Engineer: The target is a SAV-6107-like HEPN domain-containing protein from Segniliparus: MKITRTFKHGAMTFVRGSKPGLCGELLRRADARLFAAMEPGDPLERFLRAYQAALGGAGALLVSVEQPGGRRADRNAWARLAKVPGFELWAQHFHRTSKMRALAQAGTADVPDEEQLHGFVRQVGEFLCDVEDFLRAGAGCGAVQSERERKTA

The starting design is an 88-residue minibinder: MLKPEARRLEKLLEEIVEKVEADEPVREQLRELVELFEEAFGKGKSGRRARYMVRQMAEYAALIETHPDKLRFAEGLARDVREAIEEL

In silico complex, binder last:
């Protein structure tokens, strides 16, 4: 059931000088979308809101670890998240979800039923908690960027 | 994590599952569960997980009251709360 939760505090290498206030703001926005997905309503819209909350969580994490000037062609949040240690399975899960979302929006796949939607919302909540734990462990630690710079150019 | 409150939560979860299996009402127990969970995890240790769990508990409660497979949802609720107790 759980995709990943073996994320440790304090022992991880993290970016020092990240923007904690921005990450907190992004997580609060993700909360708002997830809470909206928990309100009664159209199942497809609830699904979309929960997925958008997950994207917001990924965004918050990626802001904390990615180099500001490193804008690459890869705009897929899940592909970028997959490079973060401890988040590979989350990235894989949400990548599959983004395909299902696109098919459902196009009318070519079934919309999640109540049980499936409940489970998905719960998973997004777990993901956002894992993101928060990651960010808290990184407050005042070095960046993943520093490890990359030790490698070749 | 407070040991006395964790024990109370565990007792409530057991009662909820047993009553749902016996097709007995659990509305009061579910309300008490939410209140106790908020007290255990909302003070000093308040966090995102606790806020999500409270809202997810409300959705579980609705499913337990209306869904033909209500025992599955009661067991799911119990599992999720136990995991939260162990990790928070």
């Amino acid at each position: 059931m759980k995709i990943t939760r073996t994320f440790k505090h304090g022992a991880m290498t993290f970016v020092r000088g990240s923007k904690p206030g921005l990450c907190g703001e992004l997580l609060r926005r993700a909360d708002a979308r997830l809470f909206a997905a928990m309100e009664p309503g159209d199942p497809l819209e609830r699904f979309l809101r929960a997925y958008q909350a997950a994207l917001g969580g990924a965004g918050a994490l990626l802001v904390s670890v990615e180099q500001p000037g490193g804008r690459r062609a890869d705009r897929n949040a899940w592909a970028r998240l997959a490079k973060v240690p401890g988040f590979e399975l989350w990235a894989q899960h949400f990548h599959r979800t983004s395909k299902m979302r696109a098919l459902a929006q196009a009318g070519t796949a079934d919309v999640p039923d109540e049980e499936q939607l409940h489970g998905f919302v719960r998973q997004v909540g777990e993901f956002l908690c894992d993101v928060e734990d990651f960010l808290r462990a990184g407050a005042g630690c070095g960046a993943v960027q520093s490890e990359r710079e030790r490698k070749t150019a | 994590m407070l040991k006395p409150e964790a024990r109370r939560l565990e007792k409530l979860l057991e009662e909820i599952v047993e009553k749902v299996e016996a097709d007995e009402p659990v509305r009061e127990q579910l309300r008490e569960l939410v209140e106790l969970f908020e007290e255990a995890f909302g003070k000093g240790k308040s966090g995102r997980r606790a806020r999500y769990m409270v809202r997810q508990m409300a959705e579980y409660a609705a499913l337990i009251e209306t869904h033909p497979d209500k025992l599955r949802f009661a067991e799911g609720l119990a599992r999720d709360v136990r995991e939260a107790i162990e990790e928070l």

How does it sit?

Analyst: Every structure and outcome here is computed, and none is measured. The binder's third helix lies across the target's helices, with Y52 against the target's L34 and F35, and R48 pairing with its D31 and E132. The fourth helix reaches the target's E115 and R122.

Engineer: The first round is E83R, in helix 4, where the glutamate sits near the target's E126. Is binding lost?

Analyst: No, it's predicted to improve, making this the current lead. R83 forms a salt bridge with E126. Turning repulsion into attraction probably outweighs having the target's R122 nearby.

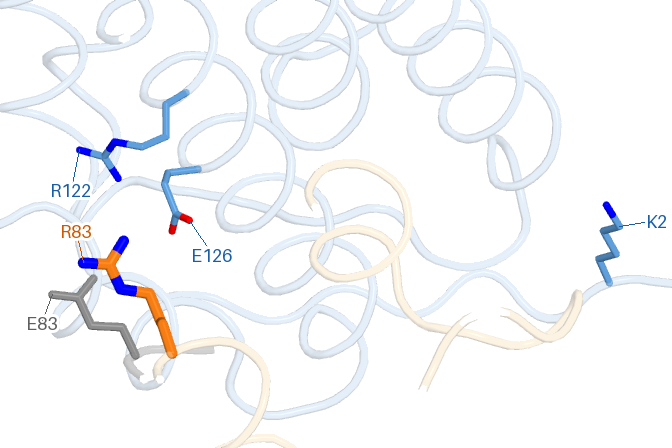
E83R near target R122 and E126, with the old side chain gray, the new one orange and target residues blue. Dashes in these pictures mark polar contacts in a single prediction; the description keeps to bonds found in a majority of the models.

Engineer: Suppose we add L2S, Y52I, R55G and G76Q. L2 and G76 have no steady contacts. Y52 hydrogen-bonds to target D31 and lies along L34, F35 and M38, while R55 touches F35 and M38. An upgrade?

Analyst: Yes, a predicted upgrade, and all four carry forward. I52 keeps the hydrophobic patch, G55 only grazes M38, S2 stays free and Q76 reaches target R122. No substitution can be credited alone.

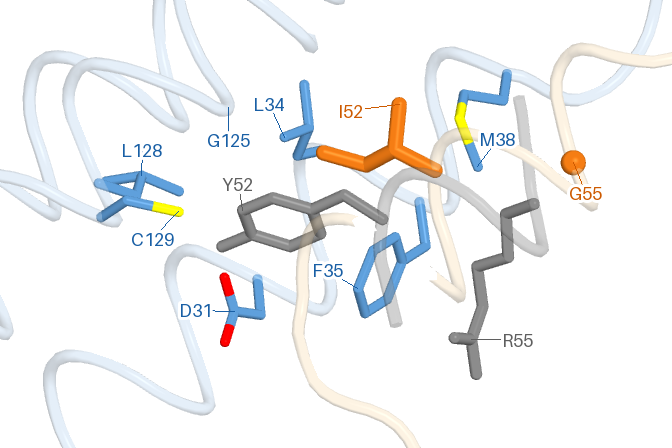
Y52I and R55G beside target D31, L34, F35 and M38.

Engineer: In helix 3, R48 bridges target D31 and E132 and hydrogen-bonds to the L128 backbone. How would R48M fare against the current lead?

Analyst: Likely far worse. Methionine still packs there, but the pose shifts. Losing the charge between two acids is the probable cause.

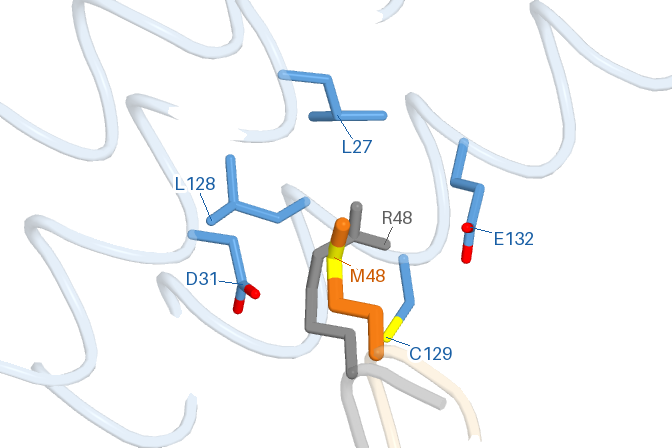
R48M by target D31, L128 and E132, with the old binder laid onto the new pose.

Engineer: Y60, also in helix 3, rests on target H118. Is binding lost with Y60F?

Analyst: Yes, predicted binding declines sharply, and no reliable pose emerges. Only a hydroxyl is removed, and the contacts don't explain why it matters.

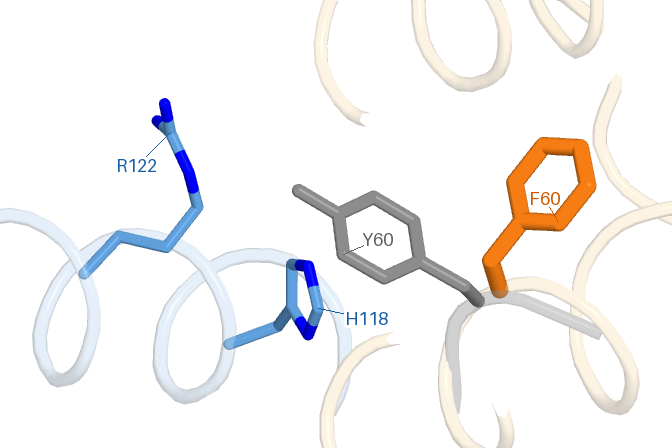
Y60F near target H118 and R122, laid onto the earlier pose.

Engineer: Take R48E, Y60R, L63V and F73D together. R48 holds the target's two acids, Y60 and L63 touch its H118, and F73 its E115. Would that be an upgrade?

Analyst: No, a severe predicted downgrade, without a dependable pose. Placing acids beside the target's acids could cause repulsion, though the four effects can't be separated.

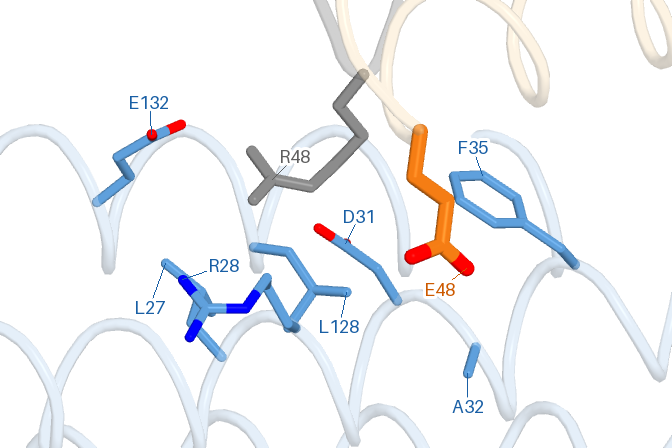
R48E near target D31 and E132, laid onto the earlier pose.

Engineer: The binder's loop residue H67 packs against target E115 and hydrogen-bonds to it. How would H67N compare?

Analyst: Likely much worse than the current lead. Asparagine hardly reaches E115, and the binder's R48 and Q56 lose hydrogen bonds to the target's backbone. Histidine may steady this end of the interface.

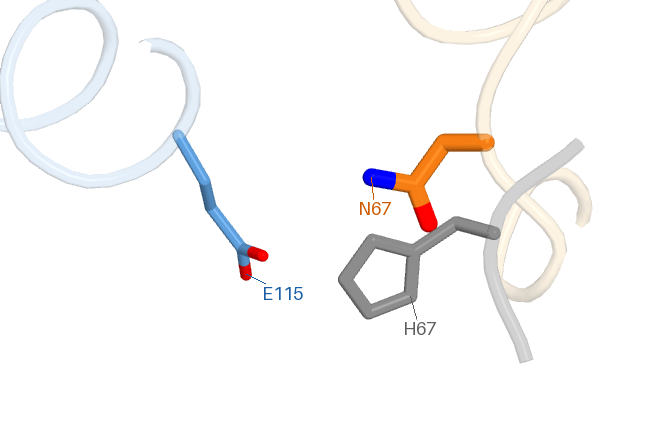
H67N beside target E115.

Engineer: Next come R48Q, R51F, E59Q and R72Y. R51 touches target F35, while R48, E59 and R72 pair with target D31 and E132, R46 and E115, respectively. Is binding lost?

Analyst: Yes, it's predicted to fall steeply, with no trustworthy placement. Removing several charge pairs at once is a plausible cause.

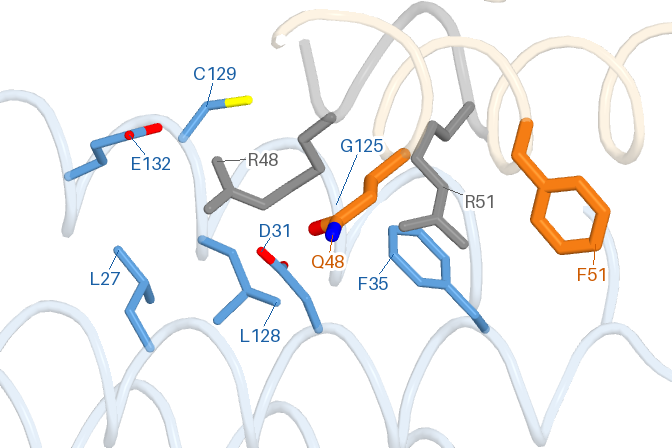
R48Q and R51F near target D31, F35 and E132, laid onto the earlier pose.

Engineer: Suppose L63R replaces the helix 3 leucine lying against target H118. An upgrade?

Analyst: No, a large predicted downgrade. Arginine gains a salt bridge with target E114 but approaches the positive R46 and gives up the H118 contact, apparently a poor trade.

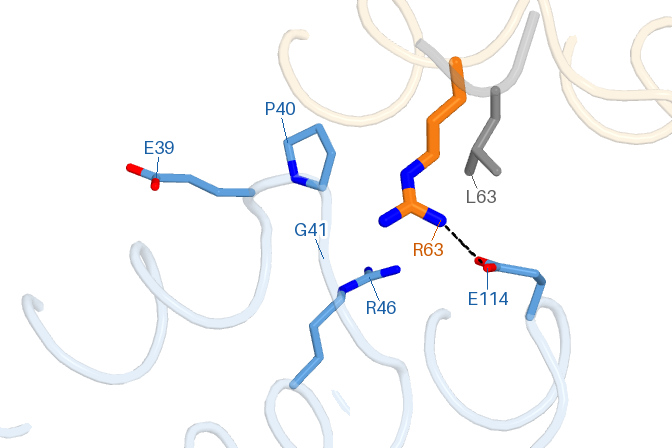
L63R near target R46 and E114, with the old binder laid onto the new pose.

Engineer: How would the binder fare with R49Y, R51Y, H67Y and D80N? R49 pairs with target E126, R51 touches F35, H67 bonds to E115 and D80 pairs with R122.

Analyst: Likely far below the current lead, with its placement uncertain. Two salt-bridging charges disappear, but the blame can't be assigned.

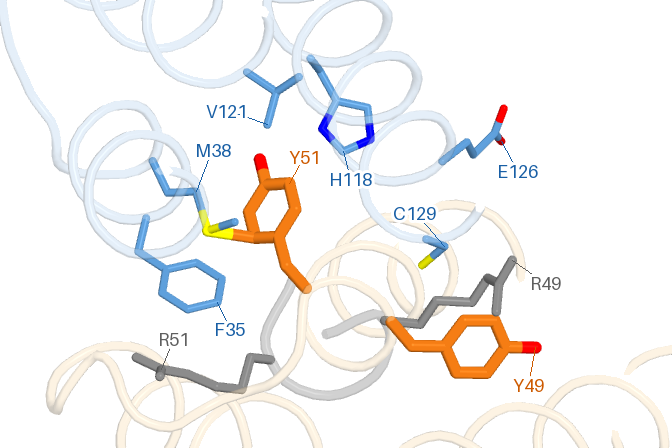
R51Y and R49Y with target F35, E126 and C129.

Engineer: E59, in helix 3, pairs with target R46 and hydrogen-bonds to H118. Is binding lost with E59S?

Analyst: No, the prediction is a gain, and this becomes the current lead. Serine gives up the salt bridge but keeps the hydrogen bond and packs against H118. The binder's Q76 now bonds to H118 too, and Q56 reaches target V121 and R122. A smaller side chain may let these neighbours settle closer.

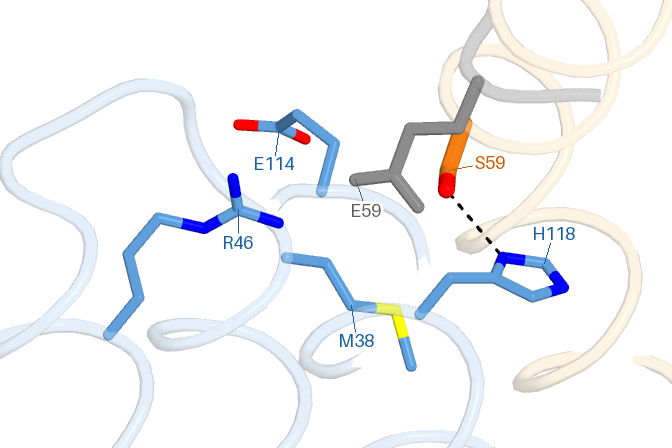
E59S among target M38, R46, E114 and H118.

Engineer: Q56 hydrogen-bonds to target H118 and touches M38, V121 and R122. Would Q56L be an upgrade?

Analyst: No, more of a predicted wash, so Q56 stays. Leucine retains most of the packing, and the binder's Y60 gains a hydrogen bond to R122, perhaps offsetting those lost.

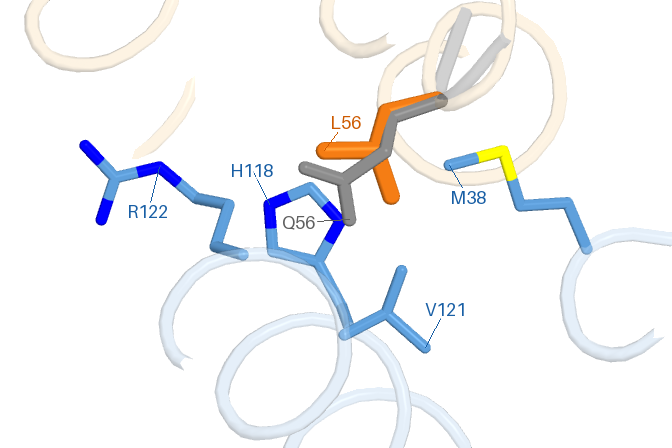
Q56L by target H118, V121 and R122, with the old binder laid onto the new pose.

Engineer: Consider L9M with the reversions I52Y, S59E and Q76G. L9 has no steady contact, I52 covers the target's hydrophobic patch, and S59 and Q76 bond to its H118. How would that compare?

Analyst: Likely much worse. Y52 and E59 recover their contacts with target D31 and R46, but G76 loses its hold and M9 adds none. Extra contacts at some positions needn't improve the whole.

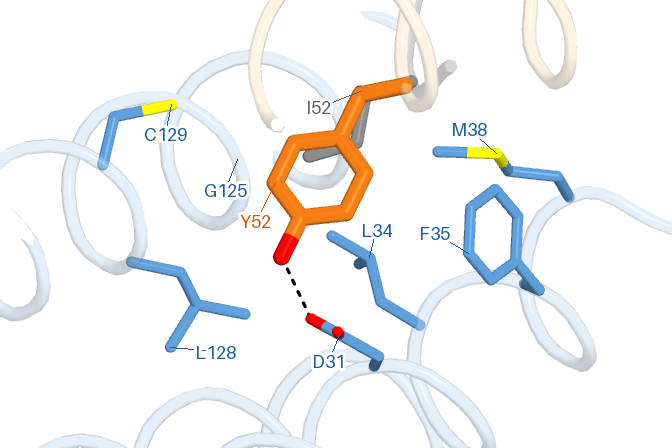
I52Y against target D31, L34, F35 and M38.

Engineer: R49, in helix 3, now touches only target C129. Is binding lost with R49Y alone?

Analyst: Yes, predicted binding drops heavily, leaving no convincing pose. That contact hardly explains it, though a positive charge may suit the nearby target E126.

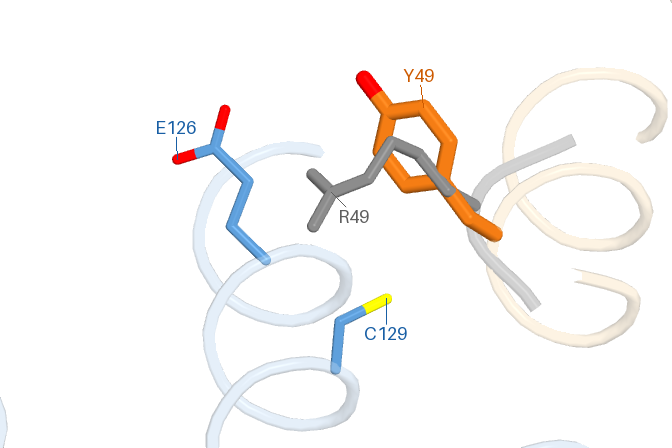
R49Y with target E126 and C129.

Engineer: Suppose we combine L9S, E15Q, I52Y and Q56L. The first two sit in helix 1, off the interface, while I52 packs against target F35 and its neighbours, and Q56 bonds to H118. An upgrade?

Analyst: No, a major predicted downgrade. Y52 leaves F35 and bonds to the backbone of target R122, while L56 touches only H118 and R122. Tyrosine may fit poorly here, but serine at position 9 could also weaken the fold.

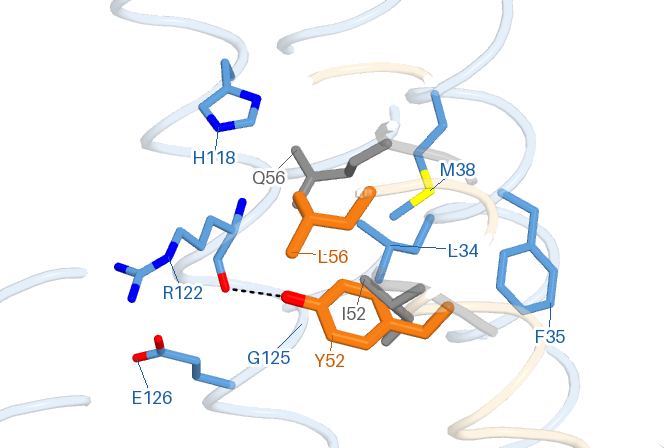
I52Y and Q56L near target F35, M38, H118 and R122.

Engineer: F73, in helix 4, lies against target E115 and H118. How would F73R fare?

Analyst: Likely far worse than the current lead, with no credible pose. Although arginine could in principle pair with E115, the ring's packing seems more valuable.

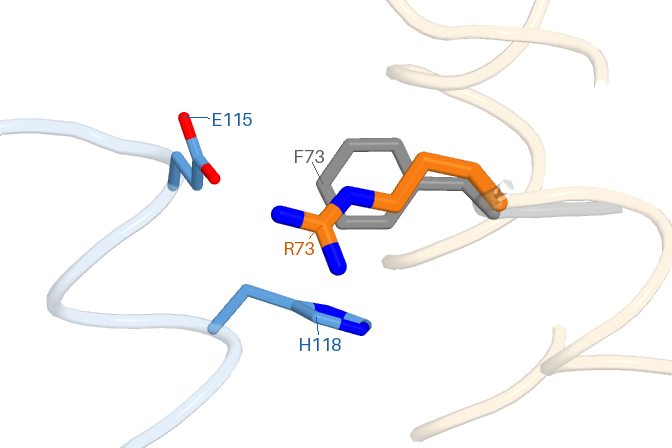
F73R near target E115 and H118, laid onto the earlier pose.

Engineer: Is binding lost with R49Y, R51I, L63Y and Q76W? R49 touches target C129, R51 touches F35, L63 meets E115 and H118, and Q76 meets H118 and R122.

Analyst: Yes, a steep decline is predicted, and the pose is unresolved. R49Y was very costly alone, so this says little about the others.

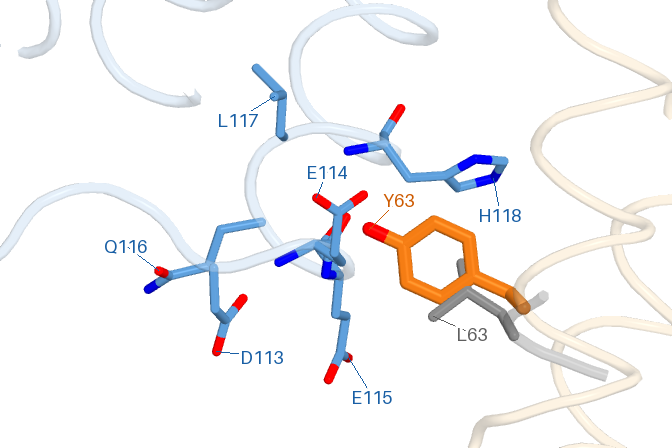
L63Y near target E114, E115 and H118, laid onto the earlier pose.

Engineer: E86, in helix 4, has no steady target contact. Would E86D be an upgrade?

Analyst: No, predicted binding is about level, so E86 stays. Aspartate keeps the charge and likewise makes no lasting contact.

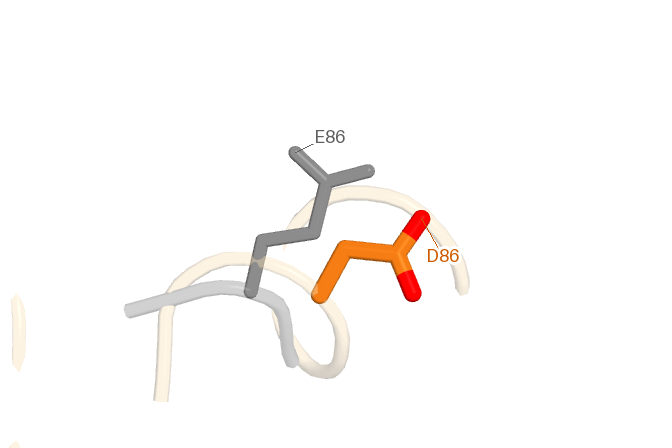
E86D, with no target residue close enough to draw.

Engineer: Which design comes out best overall?

Analyst: The one from round ten, carrying L2S, Y52I, R55G, E59S, G76Q and E83R. It's predicted to bind far better than the start, with a confidently modelled interface: MSKPEARRLEKLLEEIVEKVEADEPVREQLRELVELFEEAFGKGKSGRRARIMVGQMASYAALIETHPDKLRFAEQLARDVRRAIEEL

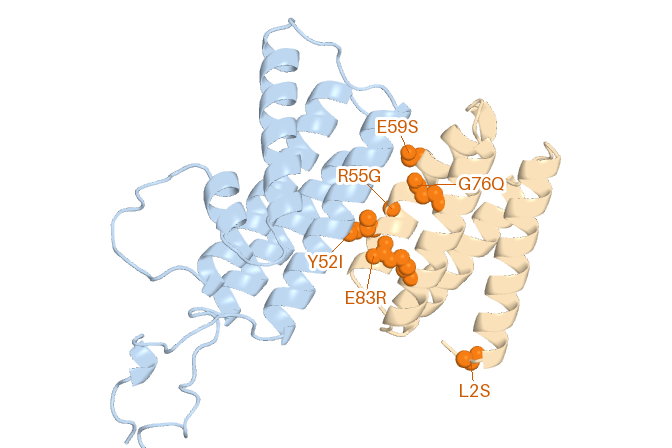
The final complex, with the target pale blue, the binder pale orange and changed side chains as orange spheres.

Engineer: So what does this target want?

Analyst: The predictions favor positive charge along its acidic residues: the binder's R48 between target D31 and E132, R83 opposite E126, and R49 beside C129. The target's L34, F35 and M38 suit a compact hydrophobic residue like I52, though that substitution was never isolated.

Around target H118 and E115, they favor a small polar S59, packing from Y60, L63 and F73, and a hydrogen bond from H67. The binder's Q76 and D80 meet target R122, and position 56 tolerates glutamine or leucine.

They argue against neutralizing R48, putting tyrosine at 49, removing Y60's hydroxyl, swapping H67 for asparagine, or replacing the packing at 63 or 73 with arginine, even with a target acid nearby.